User: What surface does this minibinder cover on its target, a SUKH-4 immunity protein from Pseudonocardiaceae?

Target: MLDRIRDNARATALLANVFDFDLTRQDPVERVHLASGGKLQVAAGDAAGGTFFVCDGGPVLYASSEGTAGIVAEDSTAAVRLVTGLPTWQDVVACAPDVDAMRAAFEASYAELREEEPELDRLRAEVAAELELDEVPVEELLASLSVCLTELSPGFVLLNEDGDEYEPL

Starting binder: GKISLEELARKVYEFMEEHEAEEAEARVRALFEALEAAGLGELGREEIKAAFSSLRRIFKREKIGNLEFWRELHKLFREVRKLAQ

Co-folded model of the target and the binder:
Amino acid sequence: MLDRIRDNARATALLANVFDFDLTRQDPVERVHLASGGKLQVAAGDAAGGTFFVCDGGPVLYASSEGTAGIVAEDSTAAVRLVTGLPTWQDVVACAPDVDAMRAAFEASYAELREEEPELDRLRAEVAAELELDEVPVEELLASLSVCLTELSPGFVLLNEDGDEYEPL
Amino acid sequence: GKISLEELARKVYEFMEEHEAEEAEARVRALFEALEAAGLGELGREEIKAAFSSLRRIFKREKIGNLEFWRELHKLFREVRKLAQ
């Protein structure tokens, strides 16, 4: 998936500028490593100093600039579906695993985002077309995010160089 | 383990002045007023985490900050957590 994005200038630009998944942002706020010793590879960053990592085995870990982290997707394809289909996903993580509460938080934050970007629905569809991705329903994305945050994340404890743990998202 | 909302606000305003983030002042004031109205005159670990998540969203929406700004905000979060021990 990441190579497909890199090879598509339009998809790269939309992901960076509209969906806050920027492949040029390769620097986390500090050096980090998995407590397990598993490999981390920087995939992208967001405009608030957060970093998406691809872990060994394929799961995508997000580390915020405020010292929180968690698995947000099972692989990079799912991560792209997450950031395009739930562009305000960070506003719903505190509600996990309550998918109904997550949906309510998403609906409110998405309405606000659409005021700032009236073309948001069209731009999402354009990214999906450029990358040959089938879009999935919001309910499926919320359920997947809930599972990643609550069931997968405990296996991916992130530490800084001083051994301090990142807190759950 | 708590920090007063007043002390947190003072540290955040000092941070914003030091890092040229005054354009977010109205939204940051609204955040602290909402926390006070919710009865959060003192904040524990979870309230501090939630406050900093809100600050991060405010600064992002105001298009404030480069990587160095986010590194400094991360340091402020750690400092406030330590004071609230």

Expert: It covers a largely acidic surface made mostly of loops. The target's Asp20, Glu30, Glu66 and Glu167 lie among small side chains such as Val29, Ala47 and Ala48, facing helices 3 and 4 of the 85-residue binder. All structures and binding effects here are computed, not measured. Each mutant is built on and compared with the template, the best design so far.

User: What do R45E, K49F and R71W do together?

Expert: In the binder's helix 3, Arg45 forms a salt bridge with target Glu167, while Lys49 rests against target Thr68 and hydrogen-bonds to the Pro168 backbone. Arg71, in helix 4, bonds to the backbone of target Val29. Computed binding goes down sharply. No reliable pose emerges, so the cause is uncertain, though an acid facing Glu167 could be repelled.

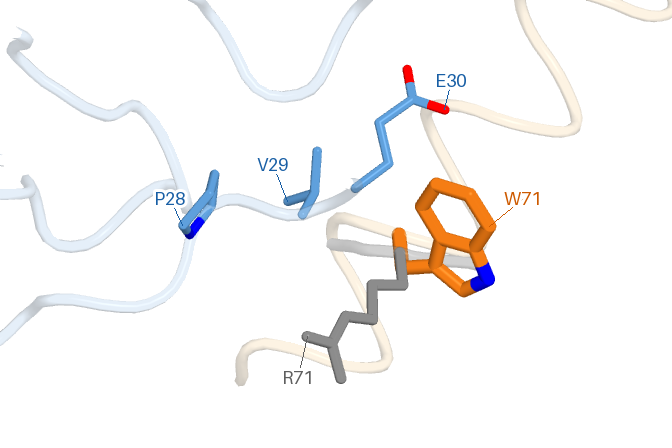
R71W beside target Pro28, Val29 and Glu30, with the old side chain gray, the new one orange and target residues blue. Here and below, any dashes link polar atoms that lie close in one sampled model; the description keeps to bonds found in a majority of the models.

User: What about S53R?

Expert: Ser53, in helix 3, only grazes target Glu66. The replacement is predicted to boost binding, and this mutant becomes the template. Arg53 lightly brushes target Glu66, Gln90, Val93, Ala94 and Leu169, and the binder's Arg56 gains a salt bridge to target Asp46. A long, positive side chain probably suits these acidic surroundings.

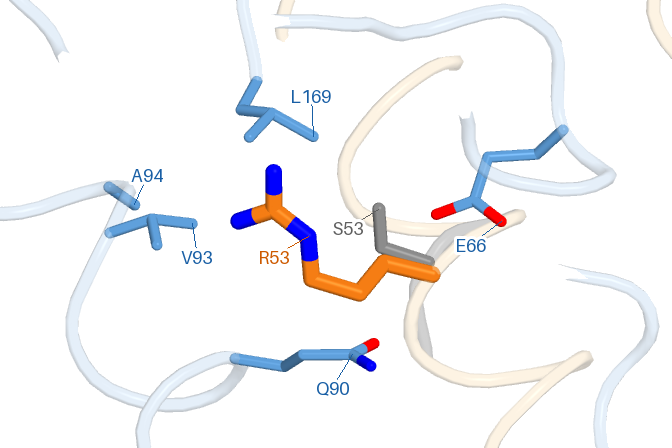
S53R among target Glu66, Gln90, Val93, Ala94 and Leu169.

User: And R56Y, one turn along the helix?

Expert: Arg56 pairs with target Asp46 and Glu66, hydrogen-bonds to Tyr62 and Gln90, and lies against Ala48. Predicted affinity decreases greatly. Tyrosine merely rests on target Ser65 and Glu66, and binder Lys49 trades its earlier contacts for target Glu167. A neutral ring apparently cannot sustain arginine's polar network.

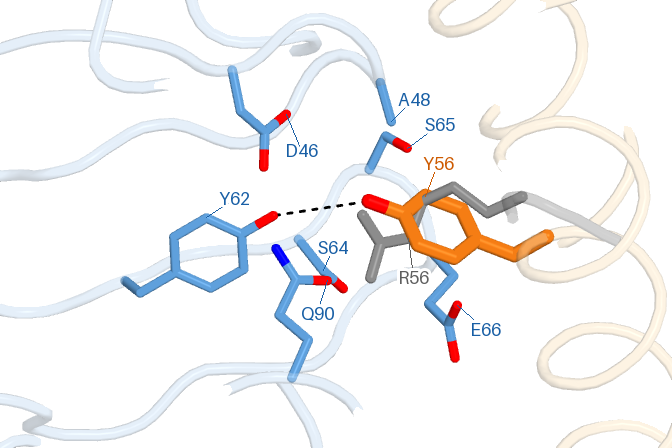
R56Y with target Asp46, Ala48, Tyr62, Glu66 and Gln90.

User: How does R61Y fare?

Expert: In the template, Arg61 of helix 3 forms a salt bridge with target Glu116. Computed binding stays about level, and the template is kept. Tyrosine hardly reaches Glu116, suggesting that this bridge contributes little.

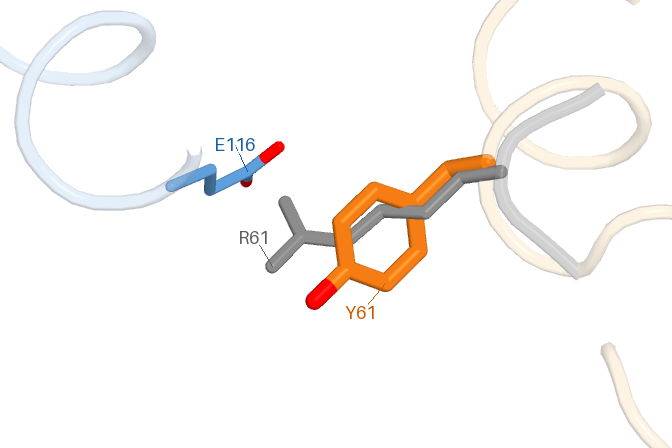
R61Y near target Glu116.

User: What happens with K49I?

Expert: Lys49 touches target Thr68 and bonds to the Pro168 backbone. Predicted affinity is essentially unchanged, so lysine stays. Isoleucine settles against target Glu167, where binder Arg81 loses its packing, and binder Arg71 gains a bond to the backbone of target Pro28. The gains and losses may cancel.

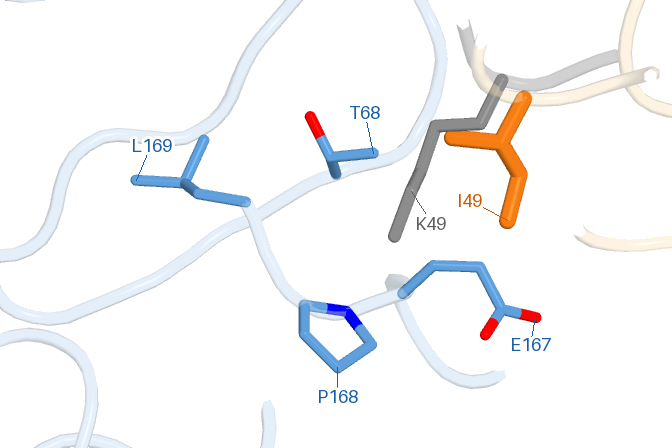
K49I beside target Thr68, Glu167, Pro168 and Leu169.

User: What does R56L do?

Expert: Arg56 holds salt bridges to target Asp46 and Glu66 and hydrogen bonds to Tyr62 and Gln90. This mutant is predicted to bind more weakly. Leucine preserves the packing against target Ala48 and Glu66 but none of the polar links. Taken with tyrosine, it suggests that arginine's charged tip matters here.

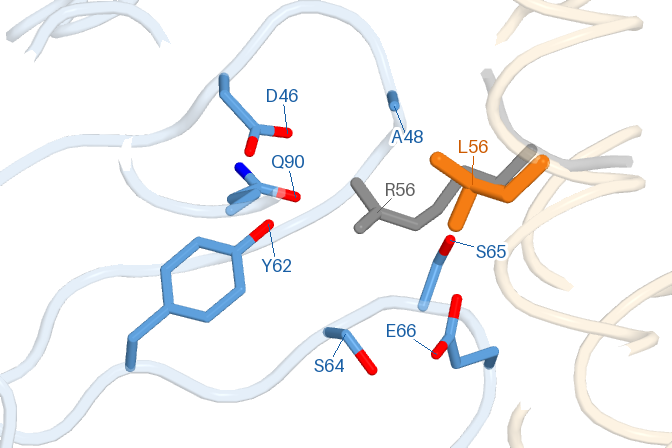
R56L with target Asp46, Ala48, Tyr62, Glu66 and Gln90.

User: How about R57Q with H74M?

Expert: Arg57, in helix 3, pairs with target Asp91. His74, in helix 4, sits against target Val29, Glu30, Ser65 and Tyr166, hydrogen-bonding to Glu30 and the Ser65 backbone. Computed binding goes up, and both replacements enter the template. Gln57 bonds to target Gln90, while Met74 gives up histidine's hydrogen bonds and extends its packing to target Glu66. Binder Trp70 gains contact with target Ser65, although the bridges to target Asp46 and Glu116 disappear. A nonpolar residue may fit position 74 better, but either replacement could be responsible.

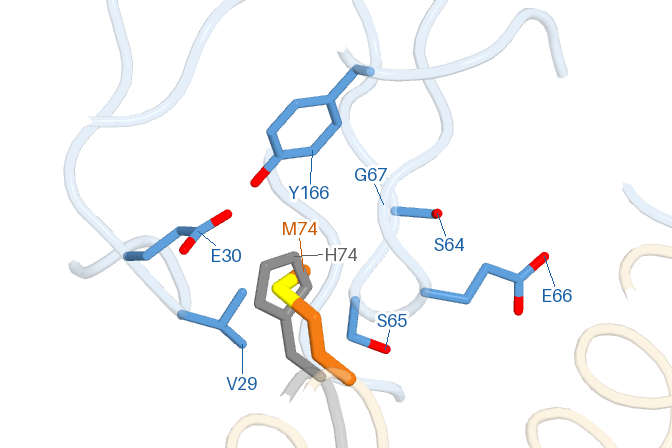
H74M among target Val29, Glu30, Ser65, Glu66 and Tyr166.

User: What is the effect of W70L?

Expert: Trp70, in helix 4, covers target Ala47, Ala48, Gly49 and Ser65 and hydrogen-bonds to the Ala47 backbone. The replacement is predicted to diminish binding severely. Leucine reaches only Ala48 and Gly49. Such small target residues leave backbone accessible, which probably favors a broad ring carrying a hydrogen-bond donor.

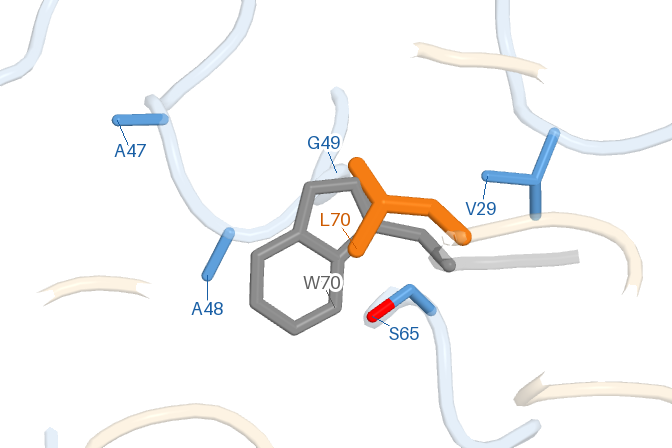
W70L against target Ala47, Ala48, Gly49 and Ser65.

User: And L67Y together with R78Y?

Expert: Both lie in helix 4, where Leu67 contacts target Val29 and Arg78 pairs with target Glu30. The mutant is predicted to bind far more weakly. Tyr67 adds contacts with target Asp27 and Pro28, binder Tyr78 hydrogen-bonds to Glu30, and binder Trp70 loses touch with target Ser65. The lost charge pair or the bulky rings could be the cause.

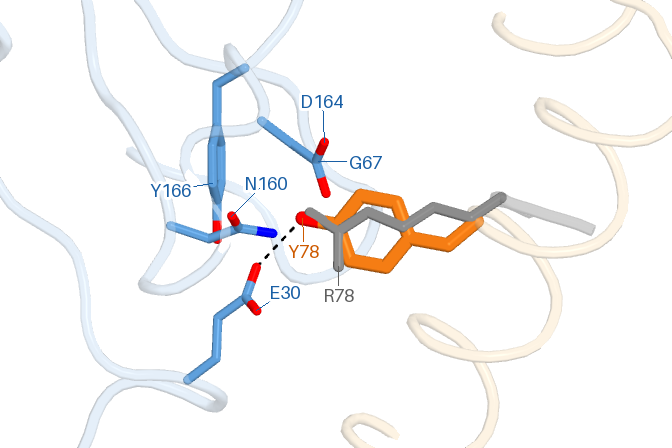
R78Y near target Glu30, Asn160, Asp164 and Tyr166.

User: What comes of R53Q?

Expert: Arg53 makes only glancing contacts, including with target Glu66 and Gln90. Predicted affinity decreases, even though Gln53 forms hydrogen bonds involving both. Since arginine outperforms serine and glutamine alike, its charge or reach is the likely advantage.

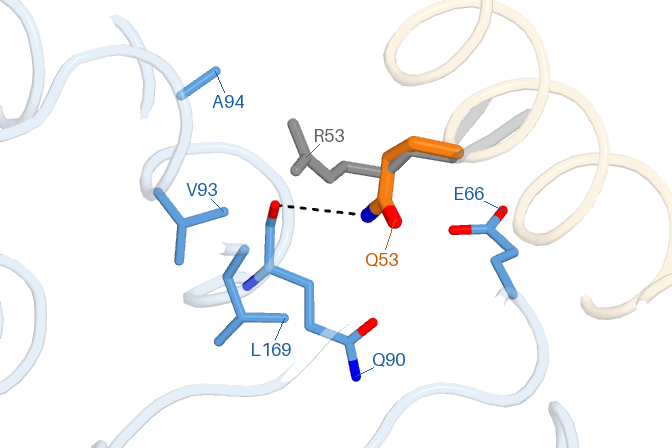
R53Q among target Glu66, Gln90, Val93, Ala94 and Leu169.

User: What if M74D is combined with F77R?

Expert: Met74 nestles among target Val29, Glu30, Ser65, Glu66 and Tyr166. Binder Phe77, a turn further along helix 4, leans on Glu66. Computed binding goes down steeply. Asp74 retains only Ser65, while Arg77 still touches Glu66 and bonds to its backbone. A short acid between target glutamates is a plausible culprit, though its effect is not isolated.

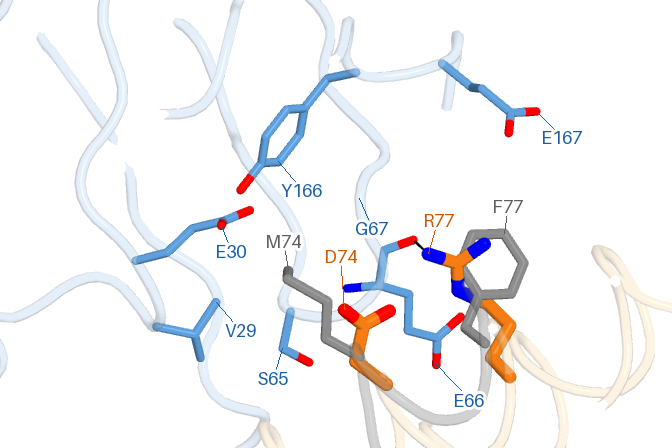
M74D and F77R with target Val29, Glu30, Ser65 and Glu66.

User: And R53P with M74K?

Expert: Arg53 skims the target around Glu66 and Gln90, and Met74 fills the site between target Val29 and Glu66. The pair is predicted to diminish binding greatly, and no dependable pose is available. Proline may distort helix 3, and lysine may be costly to bury, but both explanations rest on general chemistry.

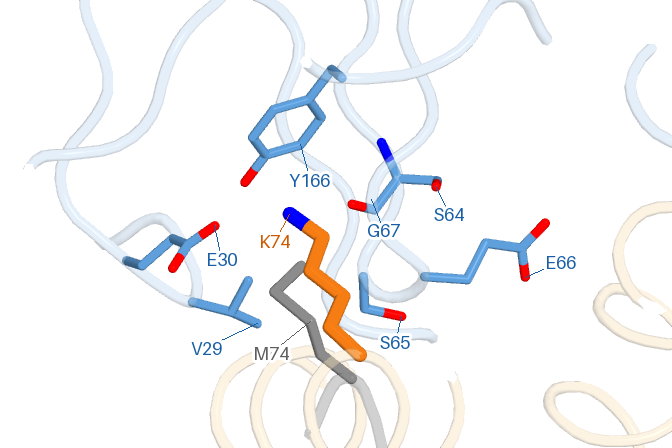
M74K laid onto the template's pose, near target Val29, Glu30, Ser65 and Glu66.

User: How do Q57N and K60I turn out?

Expert: Gln57 bonds to target Gln90. Lys60, also in helix 3, pairs with target Asp20 and lies across Ala47 and Ala48. Predicted affinity decreases sharply. The shorter Asn57 just brushes target Asp91, and Ile60 keeps only Ala48. Losing either polar link could explain the drop.

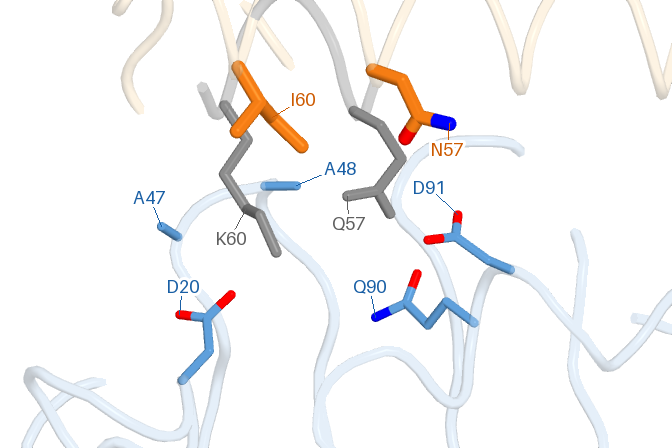
Q57N and K60I with target Asp20, Ala47, Ala48, Gln90 and Asp91.

User: What about L67A alone?

Expert: Leu67 rests against target Val29. With alanine there, computed binding goes down. Ala67 makes no lasting contact, and binder Trp70 loses its bond to the backbone of target Ala47. Leucine may therefore both supply packing and steady the tryptophan.

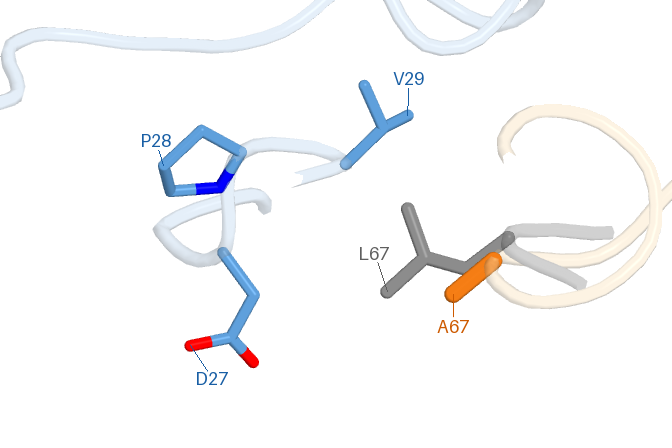
L67A beside target Asp27, Pro28 and Val29.

User: How does a mutant with R53L, R71D and R78V behave?

Expert: Arg53 lies close to target Glu66, Arg71 bonds to the backbone of target Val29, and Arg78 forms a salt bridge with target Glu30. Computed binding goes down by a wide margin. The binder cannot be placed with any certainty, so contacts offer no explanation. Removing three positive charges and adding a negative one probably makes it a poorer match for an acidic surface.

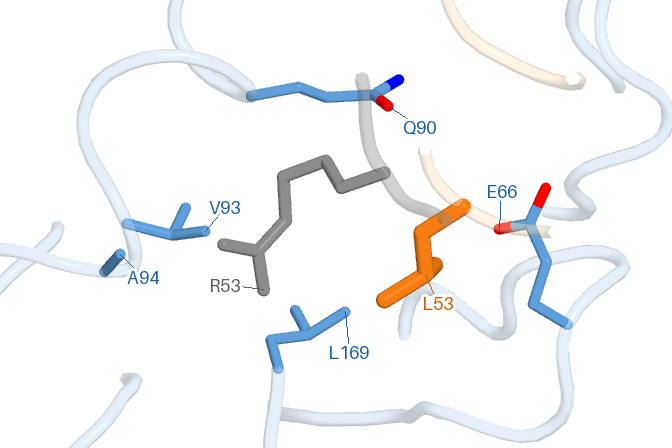
R53L near target Glu66, Gln90, Val93, Ala94 and Leu169.

User: What do L67F, F77D and R81M do?

Expert: Along helix 4, Leu67 meets target Val29, Phe77 meets target Glu66, and Arg81 pairs with target Glu167. This mutant is predicted to bind much more weakly. Phe67 spreads over target Asp27, Pro28 and Val29, but Asp77 and Met81 make no stable contact, and binder Lys49 and Arg56 change some partners. Adding an acid while removing a positive charge probably works against this acidic patch, though the larger ring may also contribute.

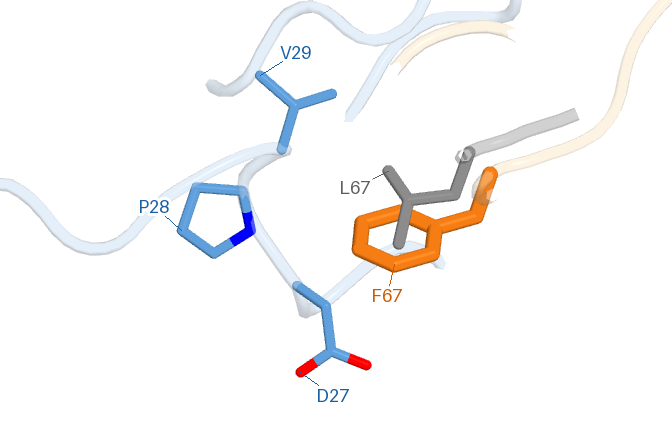
L67F beside target Asp27, Pro28 and Val29.

User: What about G65E, L73F and M74L?

Expert: Binder Gly65, in the loop before helix 4, and Leu73, within that helix, have no consistent contact with the target. Met74 touches target Val29, Glu30, Ser65, Glu66 and Tyr166. The mutant is predicted to bind more tightly, and all three replacements join the template. Glu65 forms a salt bridge with target Arg25 and rests on Ala47, while Phe73 just reaches target Ser65 and Glu66. Leu74 keeps all of methionine's partners except Tyr166. Elsewhere in the binder, Arg56 regains target Asp46, Phe77 adds target Gly67, and Arg71 loses its backbone bond. The new charge pair and a snugger fit of helix 4 may both help, but their shares cannot be separated.

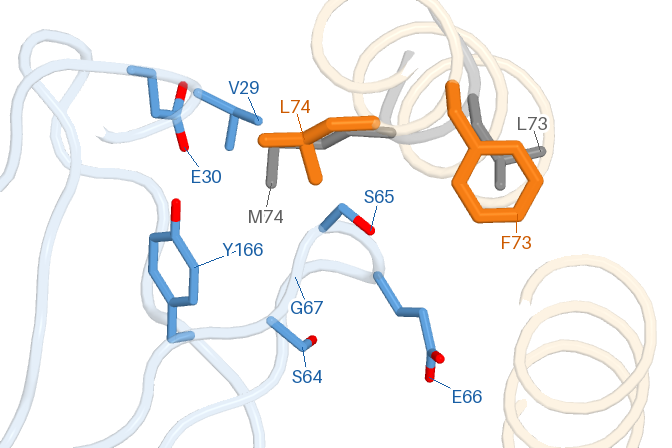
M74L and L73F with target Val29, Glu30, Ser65, Glu66 and Tyr166.

User: And E14R?

Expert: Glu14 sits in helix 1, away from the interface. Predicted affinity holds roughly steady, and the template keeps its glutamate. Arginine finds no target partner either, suggesting that positive charge does little this far from the target.

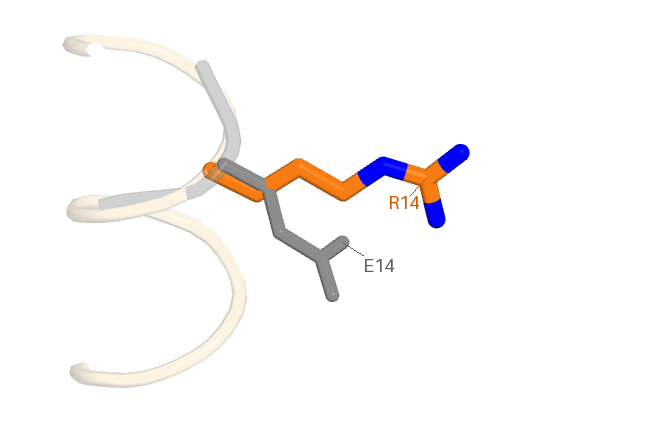
E14R, with no target residue near enough to be drawn.

User: Which design is best overall?

Expert: The template carrying S53R, R57Q, G65E, L73F and H74L. It is predicted to bind far more tightly than the starting binder, and its interface is modelled with confidence.

Final binder: GKISLEELARKVYEFMEEHEAEEAEARVRALFEALEAAGLGELGREEIKAAFRSLRQIFKREKIENLEFWREFLKLFREVRKLAQ

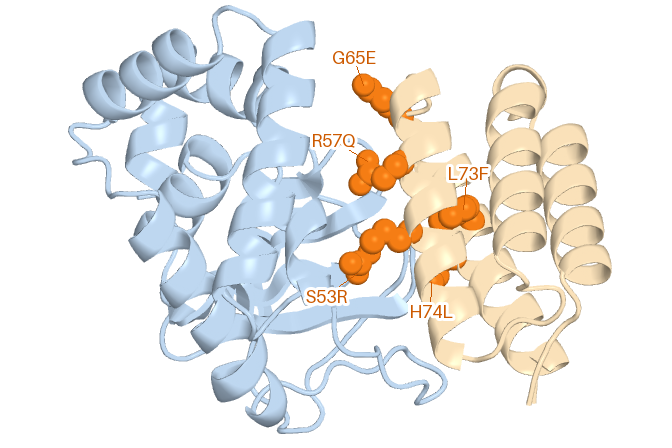
The whole final complex, with the target pale blue, the binder pale orange and the side chains that differ from the start as orange spheres.

User: What does this target want from a binder?

Expert: The predictions favor a well-packed helix 4 flanked by charges that face opposite ones. On helix 3, single replacements support Arg56, which links target Asp46, Tyr62, Glu66 and Gln90, and Arg53, which pairs with target Glu66 in the final complex. On helix 4, they support the broad ring of Trp70 over target Ala47 to Gly49, and Leu67 against target Val29.

Evidence from combined replacements is less certain. It favors leucine or methionine at binder position 74, phenylalanine at 73 and 77, and glutamine at 57. It also favors Lys60 facing target Asp20, Arg78 facing target Glu30, arginines at 45 and 81 facing target Glu167, and Glu65 facing target Arg25. Binder positions 14, 49 and 61 each tolerate the single replacement tried.

The predictions argue against shrinking the side chains at binder positions 67 and 70 or neutralizing those at 53 and 56. More tentatively, they disfavor acids at 45, 71 and 77, either charge at 74, and proline within helix 3. Extra contacts or hydrogen bonds alone do not ensure higher predicted affinity, particularly when a well-placed positive charge is given up to make them.